Target, 2-C-methyl-D-erythritol 2,4-cyclodiphosphate synthase (Terrabacteria group): MLRVGSGLDVHAFALDVPLWLGGILIPHSHGLAGHSDGDVAVHALIDALLGAAGRGDIGEWFPSTDERWRRTRSTEMLRHVWSALKDDDWRLENVDLTIVAAEPRLAGYRQPMRLAIADALTCEIGQVSLKATTTDGMGAIGRAEGILAMATALLWRDDDQ

Starting nanobody (VHH): QVQLVESGGSLVQPGGSLRLSCAASGRNVSDLIIGWFRQAPGKEREFVAAIKWSSGKTNYADSAKGRFTLSRDNTKNTVYLQMNSLKPDDTAVYYCAAYDTGGYDEDDEGEPYWGQGTQVTVSS

Co-folded model of the target and the binder:
Amino acid sequence: MLRVGSGLDVHAFALDVPLWLGGILIPHSHGLAGHSDGDVAVHALIDALLGAAGRGDIGEWFPSTDERWRRTRSTEMLRHVWSALKDDDWRLENVDLTIVAAEPRLAGYRQPMRLAIADALTCEIGQVSLKATTTDGMGAIGRAEGILAMATALLWRDDDQ
Amino acid sequence: QVQLVESGGSLVQPGGSLRLSCAASGRNVSDLIIGWFRQAPGKEREFVAAIKWSSGKTNYADSAKGRFTLSRDNTKNTVYLQMNSLKPDDTAVYYCAAYDTGGYDEDDEGEPYWGQGTQVTVSS
């Protein structure tokens, strides 16, 4: 059976924090605030996978009170979730990510991001799409107050339901 | 912190082959993605291929698929781009870049390291 899930995450910029986005370190004057490394794209992807599998959300899996995940890279969290879903016989058809940011420019990072995500999911690069766009200067994202990411995941499992 | 040195660029005839090298030094490479980009005169820099060091997983641009092959040598900390069936449209300065995929407590916010580039010219 086929199941679709979606995720959306927004993190505010913070001074003197490294910017982790799409599984890679991006040089920038600000990073993203958060409990983990603040990787808003990987967080949205985790939520998309969990939504497709009907397994809750990132907050249920990685509570802020669990110090184990406090300084963990979001790609480690992604590997943890995906391993559990694979153990429940879920298979990945594809994922599609959109990063919405006024800054920094992301064009040179899209292909490395796809590679980092495909490696974490142990899938083919062709199963990972990643896009970057702006809000044309409108709103909080357009004022460079933070970064928004969206993800969609399509899973399948051999099941009578 | 990481230093990248490209080599191997030269003049070749159409249909020829060339191997580019990207030697990395100054840090442990296991947390890196090494990418190849190129820039032709009057054009923007474009992606060619990338390899995640730890896993060996690769990504190729459509223009490179089937003609270019990445490999790595862990003893020399070097990535190779084998380019076959070269065409005049492959003429460019080729750059390698390093992208950090390391742990959350990485304190270095350095730029993706770019090498100085190596010229590839495909001309009859």
């Amino acid at each position: 059976m086929l199941r679709v899930g979606s995720g959306l995450d927004v993190h505010a910029f913070a001074l003197d924090v490294p910017l982790w986005l799409g599984g890679i370190l991006i040089p920038h004057s600000h990073g993203l605030a958060g409990h983990s490394d603040g990787d808003v794209a990987v967080h949205a992807l985790i939520d998309a996978l969990l939504g497709a599998a009907g397994r809750g959300d990132i907050g249920e899996w990685f509570p802020s009170t669990d110090e184990r995940w406090r300084r963990t890279r979001s790609t480690e969290m992604l590997r943890h979730v995906w391993s559990a879903l694979k153990d429940d016989d879920w298979r990945l058809e594809n994922v599609d990510l959109t990063i919405v940011a006024a800054e920094p420019r992301l064009a040179g990072y899209r292909q490395p991001m796809r590679l980092a995500i495909a490696d974490a999911l142990t899938c083919e690069i062709g199963q990972v799409s990643l896009k970057a766009t702006t809000t044309d200067g409108m709103g909080a994202i357009g004022r460079a107050e933070g970064i928004l990411a969206m993800a969609t995941a399509l899973l399948w499992r051999d099941d009578d339901q | 912190q990481v230093q990248l040195v490209e080599s191997g660029g030269s003049l070749v005839q159409p249909g020829g082959s060339l191997r580019l090298s990207c030697a990395a030094s100054g840090r442990n490479v296991s947390d890196l993605i090494i990418g190849w980009f190129r820039q032709a005169p009057g054009k923007e820099r474009e992606f060619v291929a990338a390899i995640k060091w730890s896993s060996g997983k690769t990504n190729y641009a459509d223009s490179a698929k089937g003609r270019f092959t990445l490999s790595r040598d862990n003893t020399k900390n070097t990535v190779y781009l084998q380019m076959n069936s070269l065409k005049p449209d492959d003429t460019a300065v080729y750059y390698c870049a390093a992208y950090d995929t390391g742990g959350y407590d990485e304190d270095d916010e350095g730029e993706p390291y770019w090498g100085q580039g190596t010229q590839v010219t495909v001309s009859s």

The site combines a helical surface with neighboring loops. On the helical side, binder CDR1 and CDR2 meet the nonpolar target residues Pro112, Leu115 and Ala116 and the acidic Asp119. CDR3 reaches toward the loops, around target Leu25, Pro27, Arg71 and Arg73.

All structures and binding outcomes here come from computation, with no experiment behind them. Numbering is sequential along each chain and follows no antibody scheme. Residues belong to the binder unless marked as target, and each mutant is compared with its parent, the best design so far.

## Mutant 1: S30N, D100V

S30N with D100V improves predicted binding, and this mutant becomes the parent. Position 30 makes no lasting contact in either form. Val100 keeps the aspartate's backbone hydrogen bond and packing with target Leu25, plausibly giving that leucine a more suitable, nonpolar neighbor. Tyr104 gains contact with target Pro18 and Trp20, while Gly102 loses its backbone bond to target Arg73. Neither mutation is tested alone.

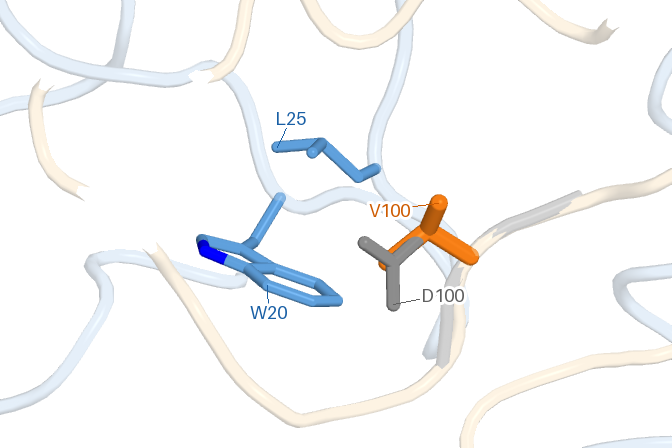
D100V beside target Trp20 and Leu25, with the old side chain gray, the new one orange and target residues blue. Each close-up shows one of several predicted models, with close polar atoms joined by dashes; the discussion ignores those that don't recur across predictions.

## Mutant 2: K52L, G103P

K52L and G103P leave predicted binding about unchanged, so the parent stays. In CDR2, Leu52 still lies against target Leu115 and Asp119 but gives up the salt bridge to the latter. It also removes a positive charge near target Arg79, which may offset that loss. Position 103 holds no contact before or after.

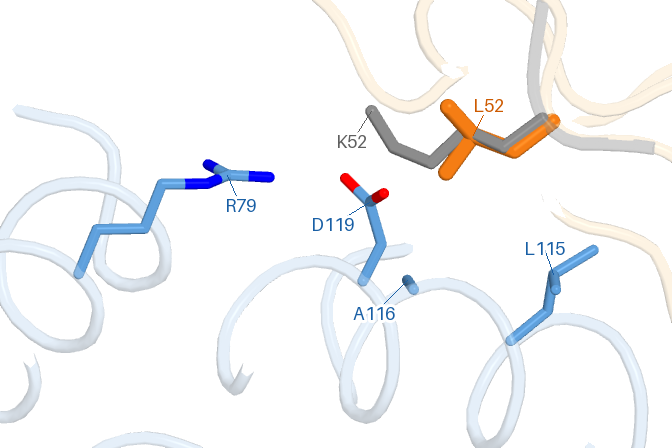
K52L with target Arg79, Leu115, Ala116 and Asp119.

## Mutant 3: T101S, Y104D

With T101S and Y104D, the calculation shows no real preference, and neither is kept. Serine, like threonine, only grazes target Trp20, Gly23 and Ile24. Asp104 loses the tyrosine's packing against target Pro18 and Trp20, but Asp105 takes up both partners and hydrogen bonds to the tryptophan, perhaps compensating.

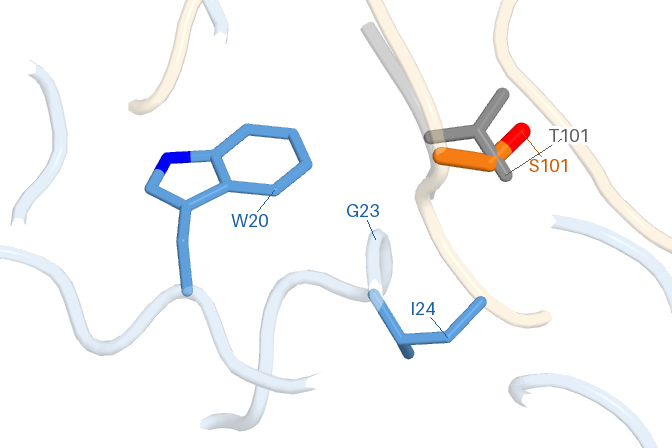
T101S near target Trp20, Gly23 and Ile24.

## Mutant 4: I33M, S55Y

The I33M, S55Y mutant is expected to be a much weaker binder and is dropped. In CDR1, Ile33 covers target Pro112, Leu115 and Ala116, whereas methionine misses the proline. Tyr55 replaces the serine's hydrogen bond to target Asp119 with simple packing, and Lys52 and Lys57 both lose target Leu115. The longer side chains may disturb a close fit against the helix.

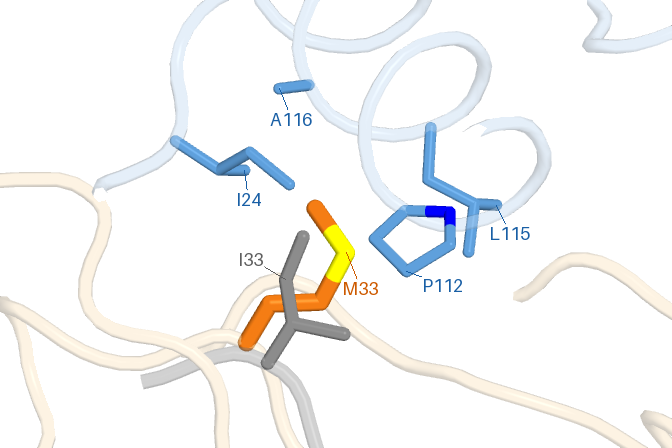
I33M with target Ile24, Pro112, Leu115 and Ala116.

## Mutant 5: I51R, K52R

I51R plus K52R is strongly disfavored by the calculation, and the parent stands. In the parent, Ile51 skims target Leu115 and Lys52 pairs with target Asp119. The mutant cannot be placed reliably, so its contacts are unknown. Two bulky cations may be hard to accommodate in this part of CDR2.

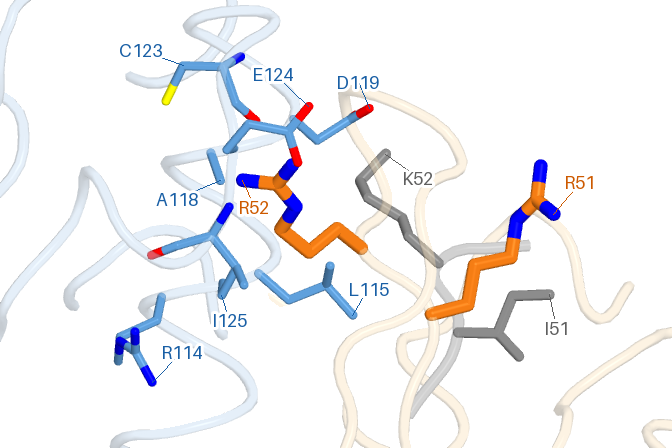
I51R and K52R laid onto the parent's pose, with target Arg114, Leu115, Ala118 and Asp119.

## Mutant 6: A50P, T58A

A50P and T58A sharply reduce predicted binding and are discarded. Both original residues brush target Leu115. Pro50 now rests against it, while Ala58 has no lasting contact. These small shifts do not explain the drop, though proline might strain the strand leading into CDR2.

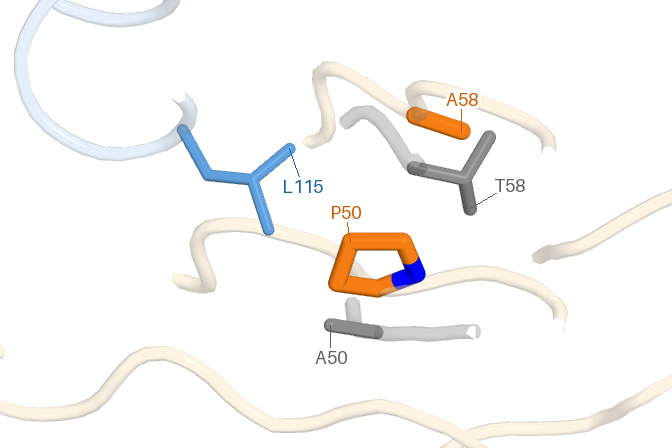
A50P and T58A around target Leu115.

## Mutant 7: Y99F, E109K

Carrying Y99F and E109K, the nanobody is more likely to bind, by the model, and becomes the parent. Phe99 keeps its ring against target Tyr109 and Pro112, but loses contact with target Ile24 and the hydrogen bond to the target Gly108 backbone. Glu109 only skirts target Pro27 and His28, whereas Lys109 bonds to the backbone of target Asp16, where a positive charge may be welcome. Asn59 adds a bond to the target Gln111 backbone. Either mutation could account for the gain.

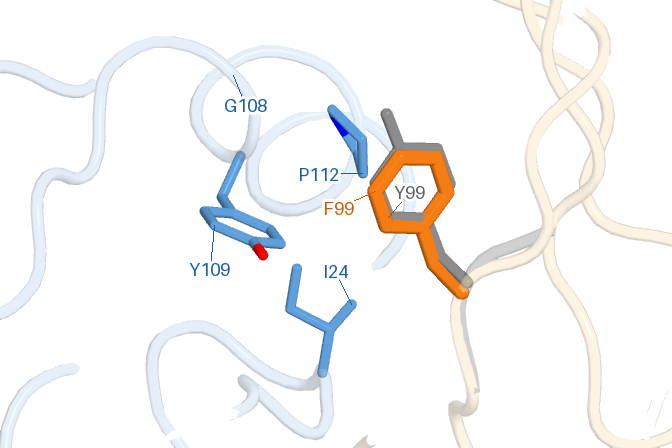
Y99F with target Ile24, Gly108, Tyr109 and Pro112.

## Mutant 8: I33F, K52I

Predicted binding is greatly reduced by I33F with K52I, so neither carries forward. Of the isoleucine's three partners, Phe33 retains only target Leu115. Ile52 touches target Asp119 but loses the salt bridge and target Leu115. Since mutant 2 tolerates losing that bridge, a poor fit of the ring or the β-branched side chain seems the likelier cause.

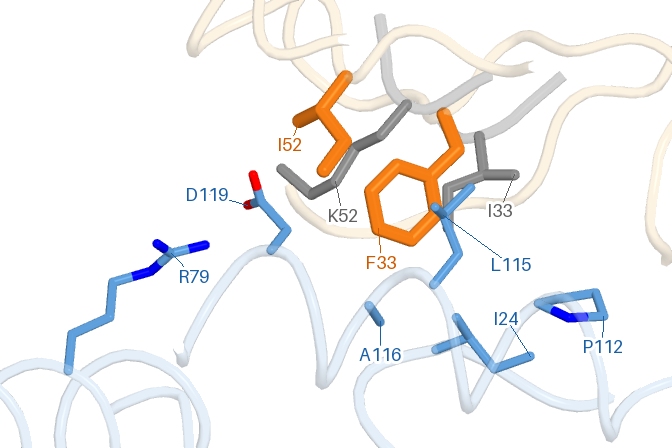
I33F and K52I with target Pro112, Leu115, Ala116 and Asp119.

## Mutant 9: Y104F, E106P

The Y104F, E106P mutant is about as likely to bind as its parent, by the model, and is set aside. Phe104 keeps target Trp20 and Arg73 and exchanges target Pro18 for Asp37 and Arg71. Pro106 forfeits the glutamate's salt bridge to target Arg71, which either matters little or is balanced by the new packing.

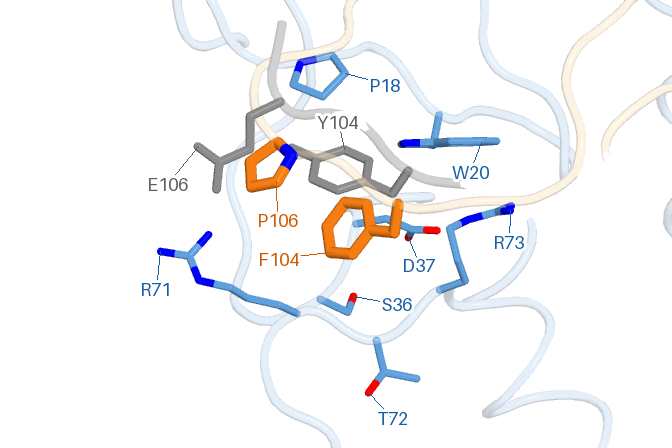
Y104F and E106P among target Pro18, Trp20, Asp37, Arg71 and Arg73.

## Mutant 10: K57T, Y104S

K57T with Y104S is expected to give a weaker binder and is not kept. Lys57 stretches across target Leu115, Ala118 and Asp119 to bond with the target Cys123 backbone. The shorter threonine keeps target Leu115 and bonds to Asp119 instead. Ser104 loses the ring's contacts, and Lys109 its backbone bond. As mutant 3 tolerates removing that ring, lost reach at 57 is the more plausible cause.

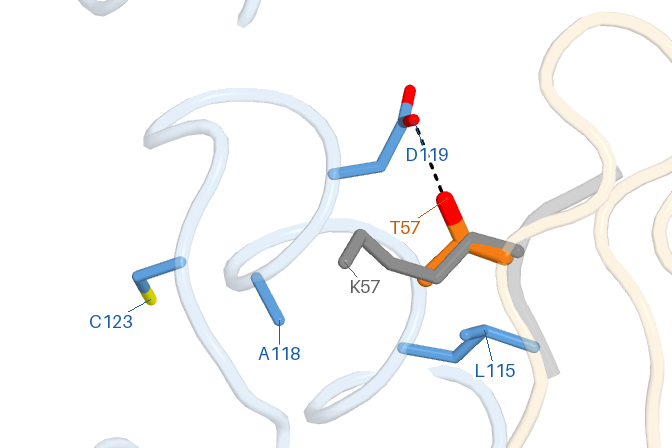
K57T with target Leu115, Ala118, Asp119 and Cys123.

## Mutant 11: Y104L

Y104L alone makes no appreciable difference to predicted binding, and tyrosine stays. Leucine gives up packing with target Pro18, Trp20 and Arg73 and merely grazes target Arg71. The bond from Lys109 to target Asp16 also goes, so neither it nor the ring appears essential.

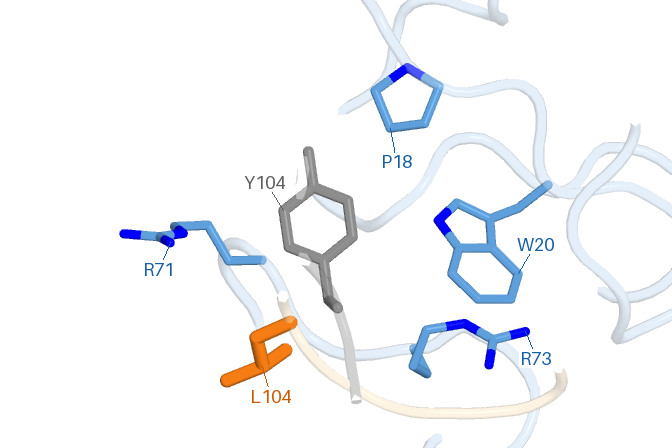
Y104L near target Pro18, Trp20, Arg71 and Arg73.

## Mutant 12: I33N, T58R

The calculation heavily disfavors I33N with T58R, and both are dropped. No dependable bound structure emerges. Asparagine would put a polar amide on the nonpolar patch that Ile33 covers, and arginine would add bulk and charge where Thr58 brushes target Leu115. Either could be responsible.

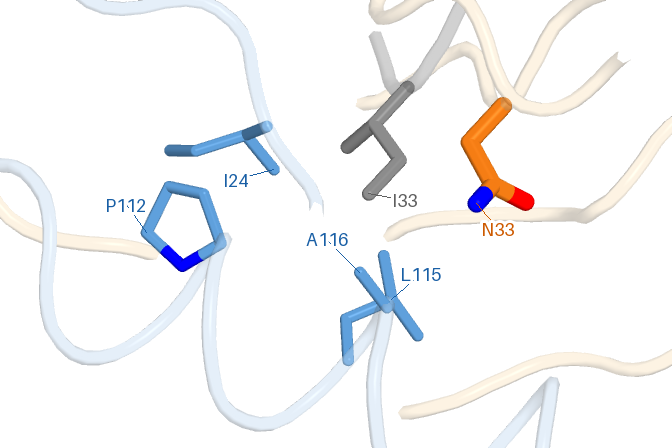
I33N with target Ile24, Pro112, Leu115 and Ala116.

## Mutant 13: Y104V, P112K

After Y104V and P112K, predicted binding is essentially level, and the parent remains. Val104 keeps only target Trp20. Binder Pro112 rests on target Pro27, which the lysine hardly reaches, and Lys109 again loses its backbone bond. This suggests that these CDR3 contacts contribute little.

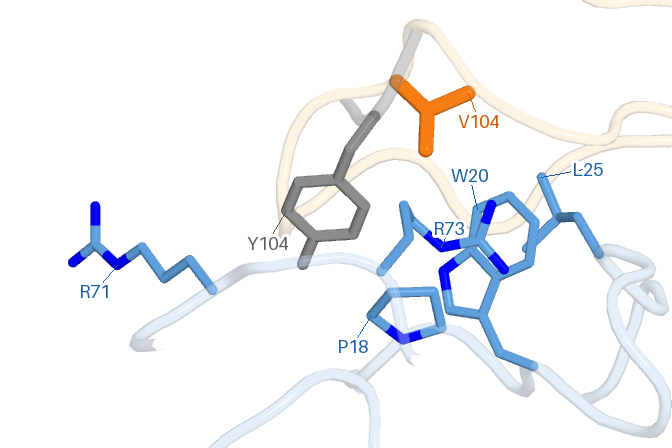
Y104V with target Pro18, Trp20, Leu25, Arg71 and Arg73.

## Mutant 14: G103P

On its own, G103P is favored by the calculation and joins the parent. Glycine holds no contact, and proline only brushes target Trp20 and Arg73. However, Tyr104 gains target Asp37 and Arg71, and Lys109 gains target Pro18. Proline restricts the backbone and may hold CDR3 in a useful shape. In mutant 2, K52L or the earlier parent may have masked this benefit.

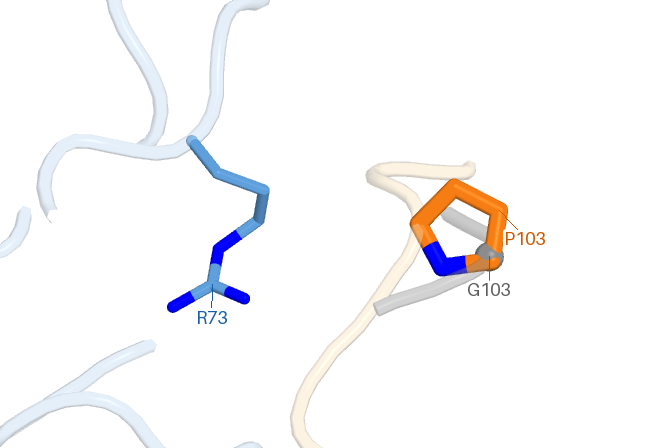
G103P beside target Arg73.

## Mutant 15: T101Y, P103V

T101Y and P103V make binding far less likely, by the model, and are rejected. Tyr101 keeps the threonine's backbone bond to target Arg73, adding a hydrogen bond to target Arg79 and packing with target Ala116. Val103 makes no lasting contact, Tyr104 loses target Asp37 and Arg71, and Lys109 loses its backbone bond. The large ring, the missing proline or both may reshape the loop.

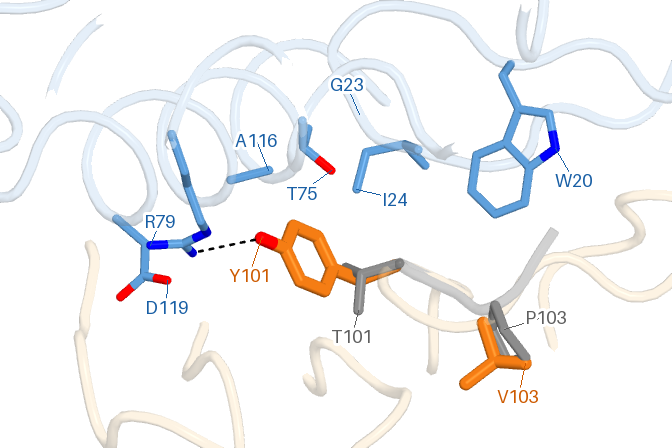
T101Y and P103V with target Trp20, Ile24, Arg79 and Ala116.

## Mutant 16: D105F, D108I

D105F with D108I reduces predicted binding, so both aspartates stay. Position 105 remains at the edge of target Pro18. Ile108 turns glancing contacts with target Pro18 and Leu25 into packing, but Lys109 comes away from target Asp16 and Val17. The added nonpolar contact apparently fails to repay what the loop loses.

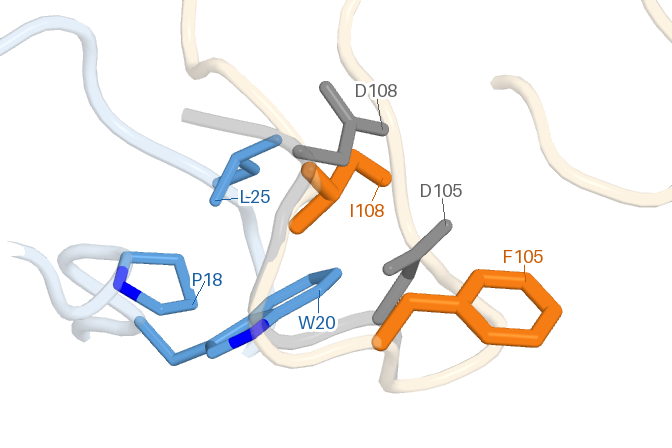
D105F and D108I near target Pro18, Trp20 and Leu25.

## Mutant 17: G102S

G102S is neither favored nor disfavored by the calculation and is not adopted. Both residues sit on the fringe of target Trp20 and Arg73, and the added hydroxyl finds no hydrogen-bond partner on the target.

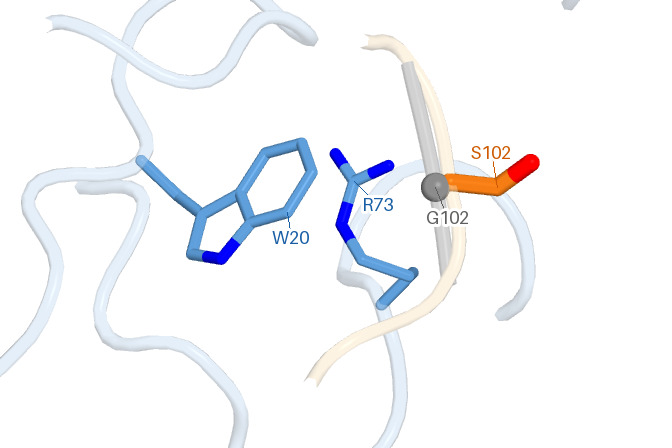
G102S beside target Trp20 and Arg73.

## Mutant 18: S55F, E111I

S55F and E111I yield what is expected to be a far weaker binder, and the parent is retained. Phe55 lies against target Ala118 and Asp119 without the serine's hydrogen bond, and Lys57 loses its packing along the helix. Ile111 settles on target Leu25, Ile26 and Pro27, where glutamate hardly makes contact. As in mutant 4, a ring at 55 may displace Lys57, although neither mutant isolates it.

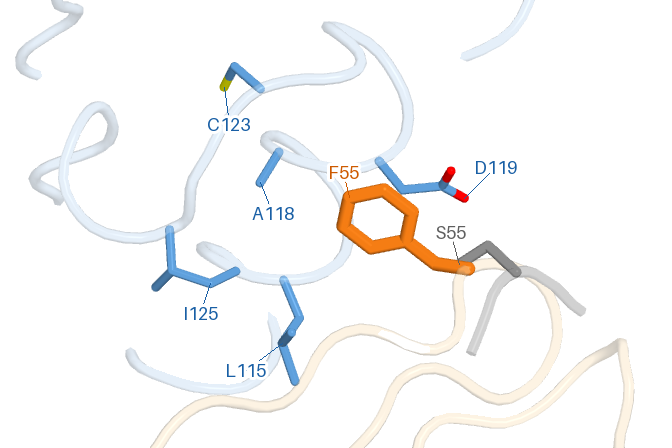
S55F with target Leu115, Ala118, Asp119, Cys123 and Ile125.

## Best design

Mutant 14 is the best overall. It carries S30N, Y99F, D100V, G103P and E109K, has a confidently modelled interface and is expected to be a much stronger binder than the starting nanobody.

Final sequence: QVQLVESGGSLVQPGGSLRLSCAASGRNVNDLIIGWFRQAPGKEREFVAAIKWSSGKTNYADSAKGRFTLSRDNTKNTVYLQMNSLKPDDTAVYYCAAFVTGPYDEDDKGEPYWGQGTQVTVSS

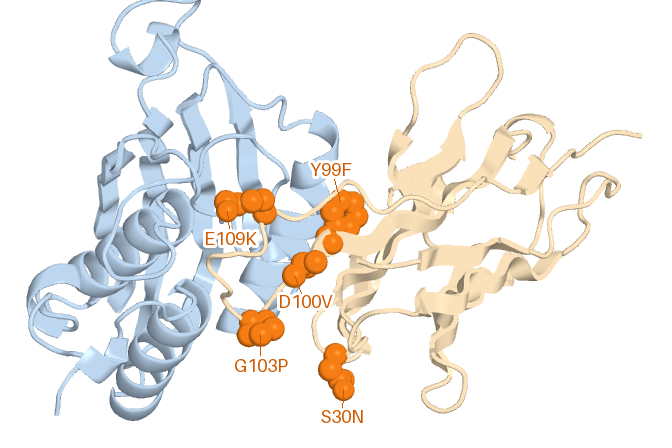
The final complex, with the target pale blue, the binder pale orange and side chains that differ from the start as orange spheres.

## What the target wants

Against the helix, the predictions favor keeping the original fit. Ile33 supplies a compact aliphatic group for target Pro112, Leu115 and Ala116. A small, polar Ser55 bonds to target Asp119, and a long Lys57 reaches the target Cys123 backbone. Lys52 forms a salt bridge with target Asp119, though leucine is tolerated alongside G103P. Phe47 and Asn59 meet target Gln111 but are untested. The evidence for this face comes from paired mutations, so individual roles are inferred.

In CDR3, the predictions favor proline at 103 and designs with nonpolar Val100 at target Leu25, aromatic Phe99 at target Tyr109, and Lys109 near target Asp16. Position 104 accepts varied side chains despite its broad contacts.

The calculation disfavors mutants with rings at 55, longer, bulkier or polar residues at 33, proline at 50, arginines at 51 and 52, or hydrophobic replacements for both Asp105 and Asp108. New contacts tend not to improve predicted binding when established ones are disrupted along the way.